The target was an ATP-hydrolyzing DNA topoisomerase. Its site spanned several helices and the neighbouring strands and loops, mixing hydrophobic side chains with polar and charged ones.

Target sequence: MEGIVNSAVYEKLMEYFEEHPAEAKNITMKSILAARSREAARKARELTRRKTVLESGSLPGKLADCTLSDPEKTELFLVEGDSAGGSAKQGRDRSFQAILPLWGKMLNTEKARVDKVLNNDKIQPIILALGAGIGQEFDISKLRYHKIIIMADADVDGSHIATLLMTFFYRYMRPVIEEGKLYIAMPPLFQVRKGKQKVYVYNEEERDKAIREFGEKGVIVQRYKGLGEMNAEQLWETTLDPKNRKMIAIKMDDAIEADRMFTILMGDEVEPRREFIQENARYVKNLDV

The starting minibinder, 90 residues long: MDDDDEDDKKYHKFMYKNQDKIKKFLSKKPSKKSIKKFAIKFLSELSKKIKSKFESYIFSLFVYFYFLAVRYNKGFQKFSLFDFRKLLLS

Here is the predicted structure of the unmutated complex.
Amino acid sequence: MEGIVNSAVYEKLMEYFEEHPAEAKNITMKSILAARSREAARKARELTRRKTVLESGSLPGKLADCTLSDPEKTELFLVEGDSAGGSAKQGRDRSFQAILPLWGKMLNTEKARVDKVLNNDKIQPIILALGAGIGQEFDISKLRYHKIIIMADADVDGSHIATLLMTFFYRYMRPVIEEGKLYIAMPPLFQVRKGKQKVYVYNEEERDKAIREFGEKGVIVQRYKGLGEMNAEQLWETTLDPKNRKMIAIKMDDAIEADRMFTILMGDEVEPRREFIQENARYVKNLDV
Amino acid sequence: MDDDDEDDKKYHKFMYKNQDKIKKFLSKKPSKKSIKKFAIKFLSELSKKIKSKFESYIFSLFVYFYFLAVRYNKGFQKFSLFDFRKLLLS
């Protein structure tokens, strides 16, 4: 039912038409025009439905937008988890920081069909909130924020979500990465506190140093297993406040090389990549620092 | 192709089983060559556990290594996403 011509039939038809140019011109032109008309109509109807959904209303209902409208001053936080989303909404500076809580299953968009991407529960609100379209119609001059910050737990699951979001931005909003507008939040892993003094730290070395500096007795250490264990004030102080936050800027060195890397790493092809990794693992034992 | 929750569960289990080992390794601030060897070894082990869609998790593993490396060595904050490809492929 799908496909007008499979590969083998297509190749044999092309051989025939190369040998019979007069017939090829007449038959091929009519066939091309018919196929182009059907495909164009199908594509136009599908795109119209998708655009209507994307343009149908106001901003996504779960977006806690900021009050300033100047994109050069405003930021959007994409927050994984309902608890972290709630705390971020409460702790943010409402003037310039917008919060979009994400939920639902994240889609790997490297090879996904456009209609599946446009209907995904986690992705569709992002498209609506940014207001700049996707793909060939993406217009960075319409972007509603100058920084887009992915805020997920500092663990395996959070990094996987961040990876899938970066894949989406690269494939569908590539200028966001190229213009340096995409960031990953880096929340602390520990709070070390003694009396009124507190410090937020990002690894075990910093934790141990802070414990020694406070004198160990009476020191309380809180480990954050995830963003949901941080209250609104703690999120502001560590992750939202521009003066104190730490973030990783996502950059591309070369657009052509980035495209090859995402195709290799995130695509459904290729058995050669598995073989390449396994072969290089054999040689690793012989390499020194 | 279908999202396979089973592959996500296998990736999750593998990474959580090994996360303390990865953290301990990166906390010693190893050289880029050592990080490359360690990452390739982990990817080889992962490839034995995930038969379909293995390529989908290569990038996730690199991103996890990168986020951890940045927490222990601020020098990594200046690298692009291509630095993980260079760690693996060059």

Nothing here was measured; every structure and every effect on binding was predicted.

The binder laid its third helix along the site, with its other three helices adding contacts. Each variant was made from the best design so far, the incumbent, and compared with it.

## Variant 1

Phe67Met + Phe82Tyr placed far below the incumbent in predicted binding. Phe67 had rested against target Ser159, Ala162, Ile184 and Ile248, and Phe82 against target Met252 and Ala258. The variant could not be positioned reliably, so no new contacts explained the loss.

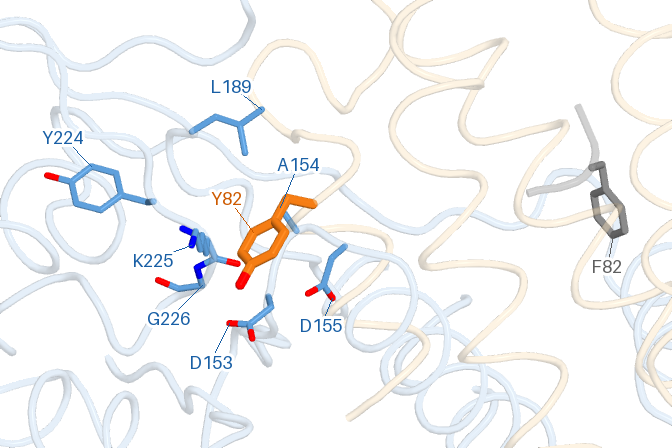
Phe82Tyr is overlaid on the earlier pose near target Asp153, Asp155 and Tyr224, with the old side chain gray, the new one orange and target residues blue. Throughout, dashed lines are the polar contacts of just the one model drawn; only those that persist from model to model count as bonds in the text.

## Variant 2

Tyr64Gln + Phe67Leu was expected to bind less tightly than the incumbent. Gln64 lost target Asp155, while Leu67 kept only target Ser159. The smaller side chains apparently could not cover the surface the rings had reached.

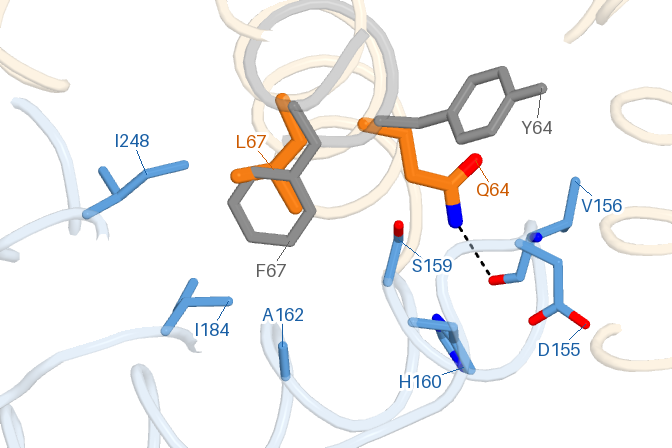
Tyr64Gln + Phe67Leu is shown with target Asp155, Ser159, Ile184 and Ile248.

## Variant 3

Asp8Phe + Glu55Tyr sharply reduced predicted engagement. Asp8 had only grazed the target, whereas Glu55 had leaned on target Arg273 and hydrogen-bonded to the Arg274 backbone. Without a trustworthy model of the new complex, the cause stayed open.

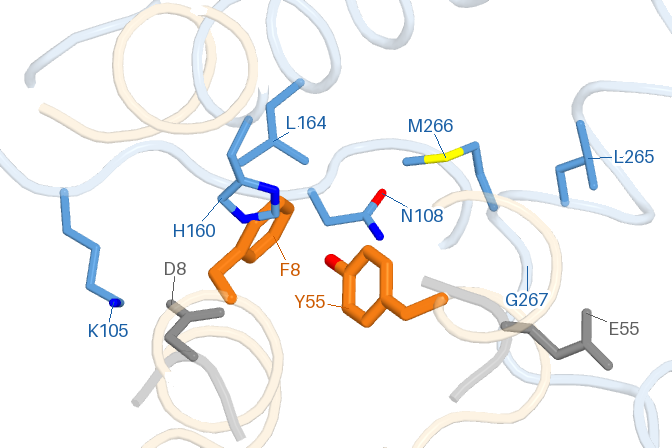
Asp8Phe + Glu55Tyr is overlaid on the earlier pose near target Lys105, His160 and Leu265.

## Variant 4

For Phe67Gln + Leu88Phe, the computed result was a loss of binding. Gln67 hydrogen-bonded to target Ser159 but gave up Ala162 and Ile184, and Phe88 lost the leucine's contact with target Ile277. The hydrogen bond probably did not repay the missing hydrophobic packing.

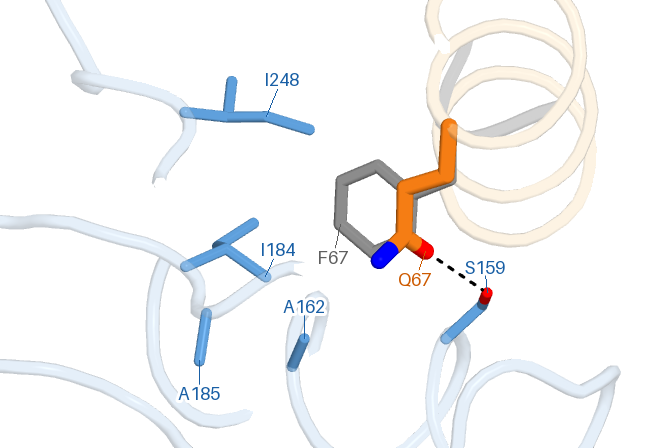
Phe67Gln is shown among target Ser159, Ala162, Ile184 and Ile248.

## Variant 5

After Ser56Tyr + Val63Ala, predicted binding fell. Tyr56 traded a hydrogen bond to target Asn108 for packing against Asn108, His160 and Met266. Ala63, however, lost the valine's hold on target Thr163 and Met166, which may have outweighed anything the tyrosine offered.

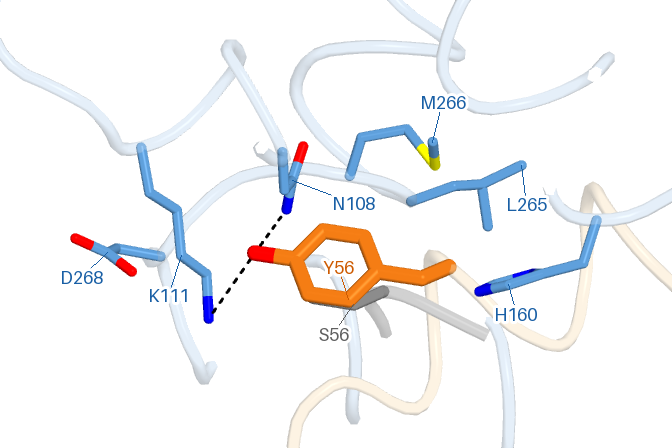
Ser56Tyr is shown beside target Asn108, His160 and Met266.

## Variant 6

With Phe82Tyr + Arg85Lys, modelled binding came out far weaker. Tyr82 left target Met252 and Ala258 for Met261, and Lys85, though still positive, lost the salt bridge to target Glu257. Both variants carrying Tyr82 had fared very poorly, suggesting that its hydroxyl did not suit this nonpolar patch.

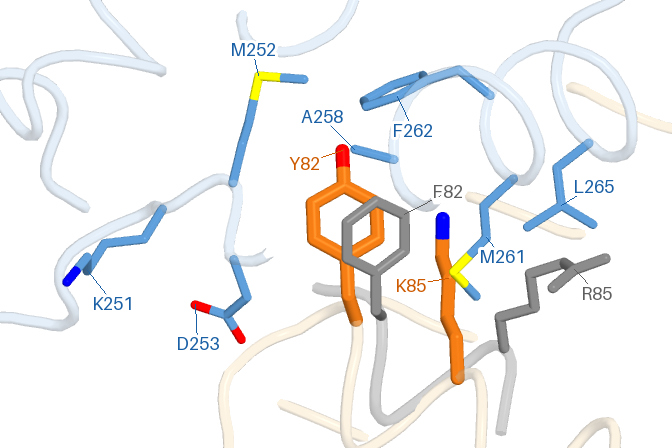
Phe82Tyr + Arg85Lys is shown with target Met252, Ala258 and Met261.

## Variant 7

Leu43Phe + Ser56Phe placed above the incumbent in predicted binding. Phe56 replaced the serine's hydrogen bond with packing across target Asn108, His160, Thr163 and Leu164, while Phe43 only brushed target Ile277, where leucine had packed. That made position 56 the likelier contributor, though neither change was tested alone. Both were carried forward.

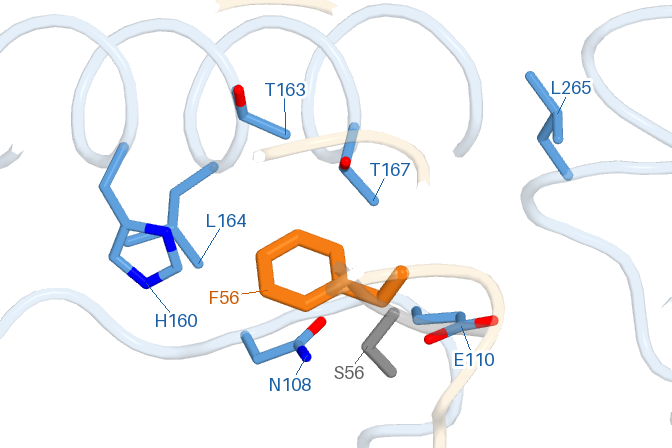
Ser56Phe is shown among target Asn108, His160, Thr163 and Leu164.

## Variant 8

Ser47Gln + Tyr66Leu was expected to bind less tightly than the new incumbent. Position 47 lost its backbone hydrogen bond to target Arg274, and Leu66 no longer reached target Ile248. The binder shifted, perhaps because those contacts had helped to seat it.

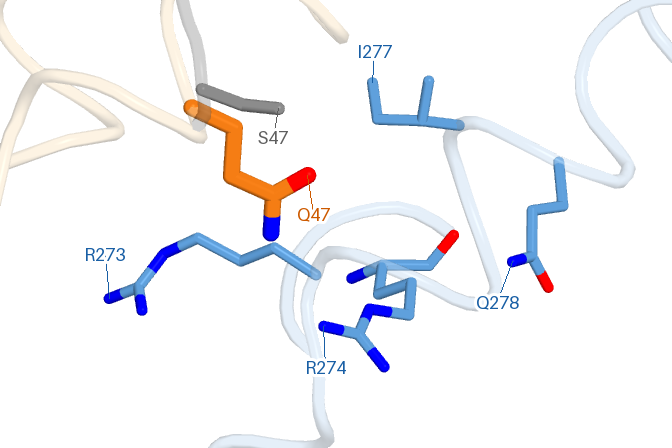
Ser47Gln is shown beside target Arg274, Ile277 and Gln278.

## Variant 9

Phe54Pro + Arg71Pro reduced predicted engagement. Pro54 lost target Arg274, and Pro71 lost the hydrogen bonds to the target backbone at Pro187 and Tyr202. Proline lacks a backbone amide hydrogen and may have disturbed the binder's third helix, consistent with the shift in pose.

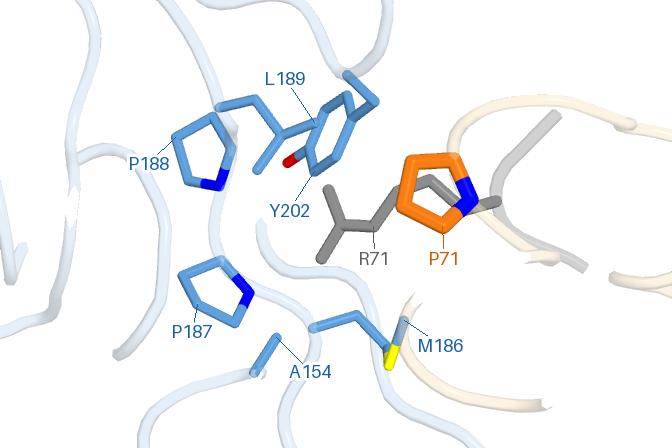
Arg71Pro is shown with target Pro187, Leu189 and Tyr202.

## Variant 10

For Phe56Asn + Tyr72Glu, the computed result was a large loss of binding. Asn56 exchanged the ring's broad packing for a hydrogen bond to target Asn108. Glu72 lost the tyrosine's hydrogen bond to target Glu204, whose negative charge may also have repelled it.

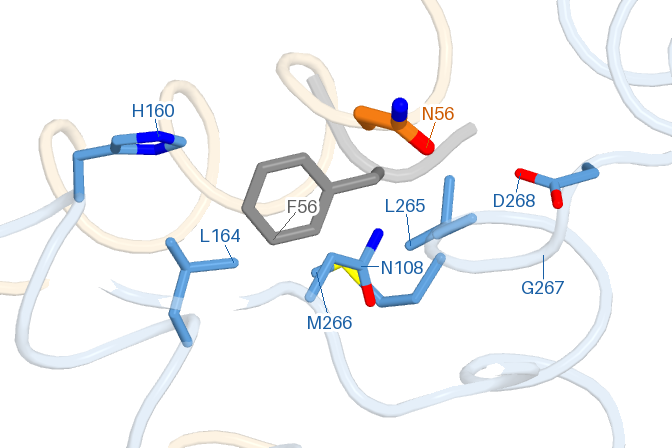
Phe56Asn is shown near target Asn108, His160 and Leu164.

## Variant 11

After Lys37Met + Phe59His, predicted binding dropped steeply. Phe59 had nestled among target Thr163, Met261, Phe262, Leu265 and Met266; histidine kept only Met261, probably being too polar for those surroundings. Binder Met37 also lost target Val284, and the binder moved.

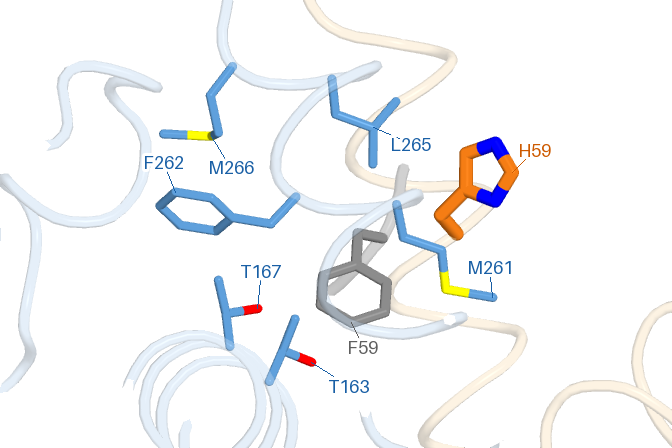
Phe59His is shown among target Met261, Phe262, Leu265 and Met266.

## Variant 12

With Tyr11Asn + Ser47Glu, modelled binding came out much weaker. Asn11 lost the ring's packing against target His160, Glu47 lost the backbone hydrogen bond to target Arg274, and the pose changed. Loosening the binder's first and second helices together may have unseated it.

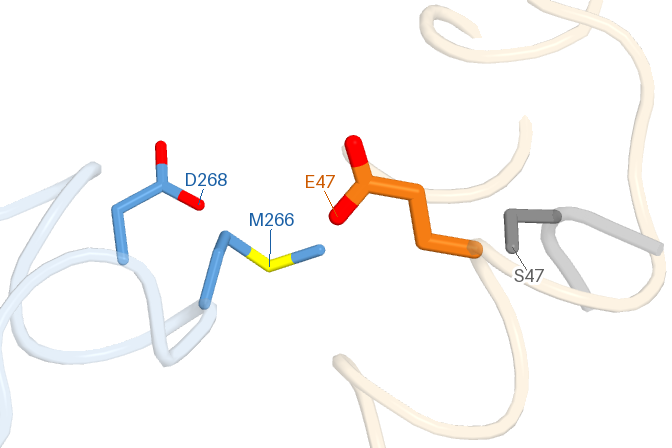
Ser47Glu is shown near target Met266 and Asp268, with the old binder overlaid on the new pose.

## Variant 13

Tyr16Lys + Arg71Lys placed far below the incumbent in predicted binding. Lys16 lost target Val156 and the hydrogen bond to Asp157. Lys71 still touched target Leu189 but no longer bonded to the target backbone, suggesting that arginine's branched, hydrogen-donating head offered something charge alone could not.

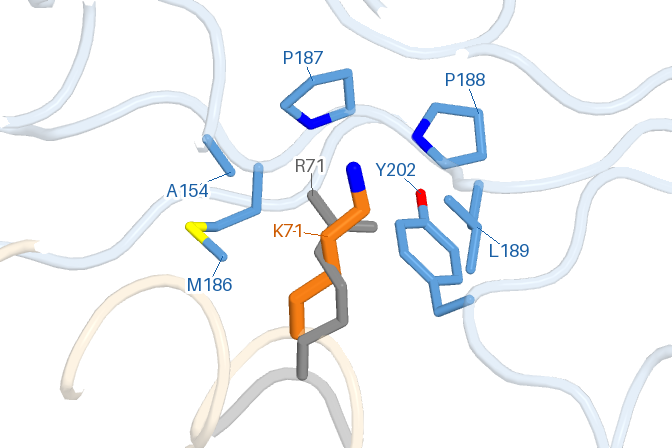
Arg71Lys is shown beside target Pro187, Leu189 and Tyr202.

## Variant 14

Lys41Arg + Lys86Arg was expected to bind about as well as the incumbent. Arg86 turned a packing contact with target Glu257 into a salt bridge, while Arg41 lost target Val289. The effects may have been small or offsetting, and neither substitution was kept.

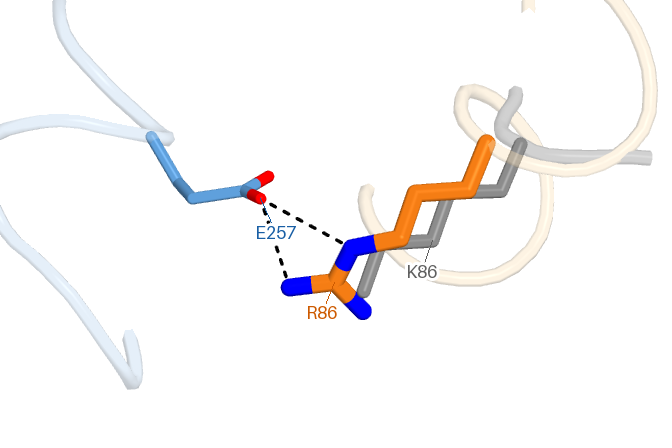
Lys86Arg is shown with target Glu257.

## Variant 15

Phe56Leu + Arg85Ile improved predicted engagement. Leu56 kept target Asn108 and Leu164 but released His160 and Thr163. Ile85 gave up the salt bridge to target Glu257, kept Met261 and added Leu265. Hydrophobic packing there may have been worth more than the charge pair, though the contributions could not be separated. Both were carried forward.

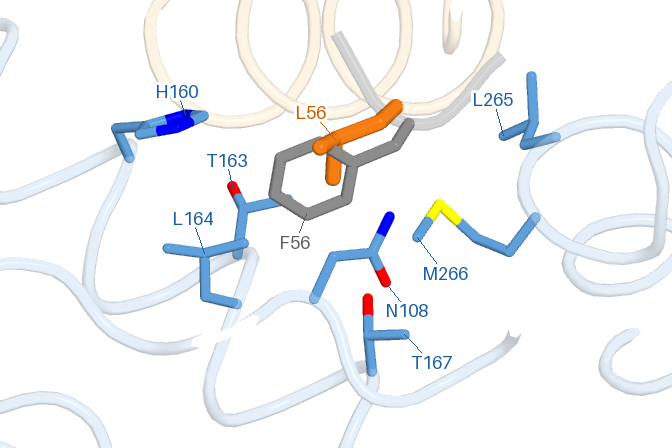
Phe56Leu is shown among target Asn108, His160, Thr163 and Leu164.

## Variant 16

For Glu55Tyr + Tyr64Gln, the computed result was a loss of binding. Tyr55 kept target Leu265 but lost Arg273, whose positive charge presumably suited glutamate. Gln64 gained a hydrogen bond to target Ser159 but again lost Asp155.

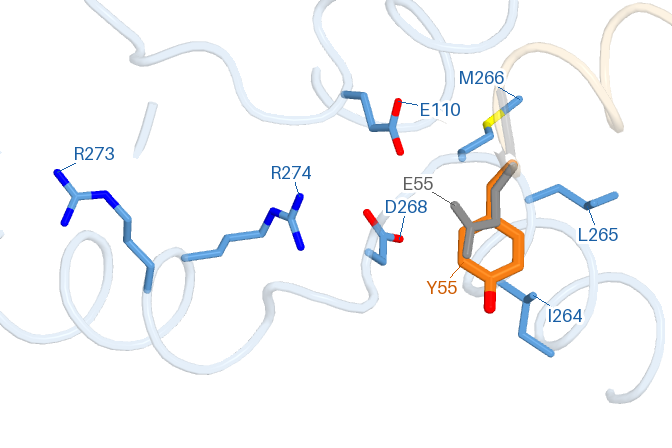
Glu55Tyr is shown near target Leu265, Arg273 and Arg274.

## The final design

The best design was variant 15, which differed from the start by Leu43Phe + Ser56Leu + Arg85Ile. It was predicted to bind far better than the start, with a confidently modelled interface.

Its sequence: MDDDDEDDKKYHKFMYKNQDKIKKFLSKKPSKKSIKKFAIKFFSELSKKIKSKFELYIFSLFVYFYFLAVRYNKGFQKFSLFDFIKLLLS

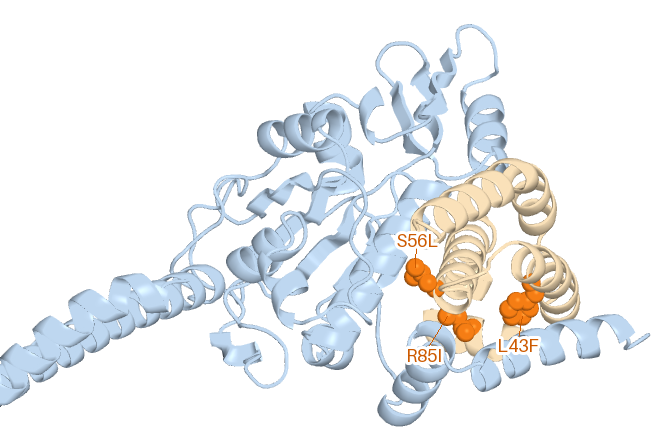
The final complex is shown with the target pale blue, the binder pale orange and the side chains of Leu43Phe + Ser56Leu + Arg85Ile as orange spheres.

So what did this target want? Substitutions always came in pairs, so each preference was an inference. The predictions favored a largely hydrophobic face on the binder's third helix: Phe59 against target Phe262 and Leu265, Val63 against target Met166, Tyr64 over target Val156, and Phe67 reaching target Ile184 and Ile248. They also favored leucine or phenylalanine at binder position 56, beside target Leu164, with binder Phe43, Phe82 and Ile85 extending the nonpolar surface.

Around that face, the predictions favored keeping the binder's Glu55, its hydrogen-bonding Arg71, its small Ser47 and its tyrosines at 11, 16, 66 and 72. They argued against shrinking Val63 or Phe67, placing more polar side chains at 59, 67 or 82, and putting proline in the third helix.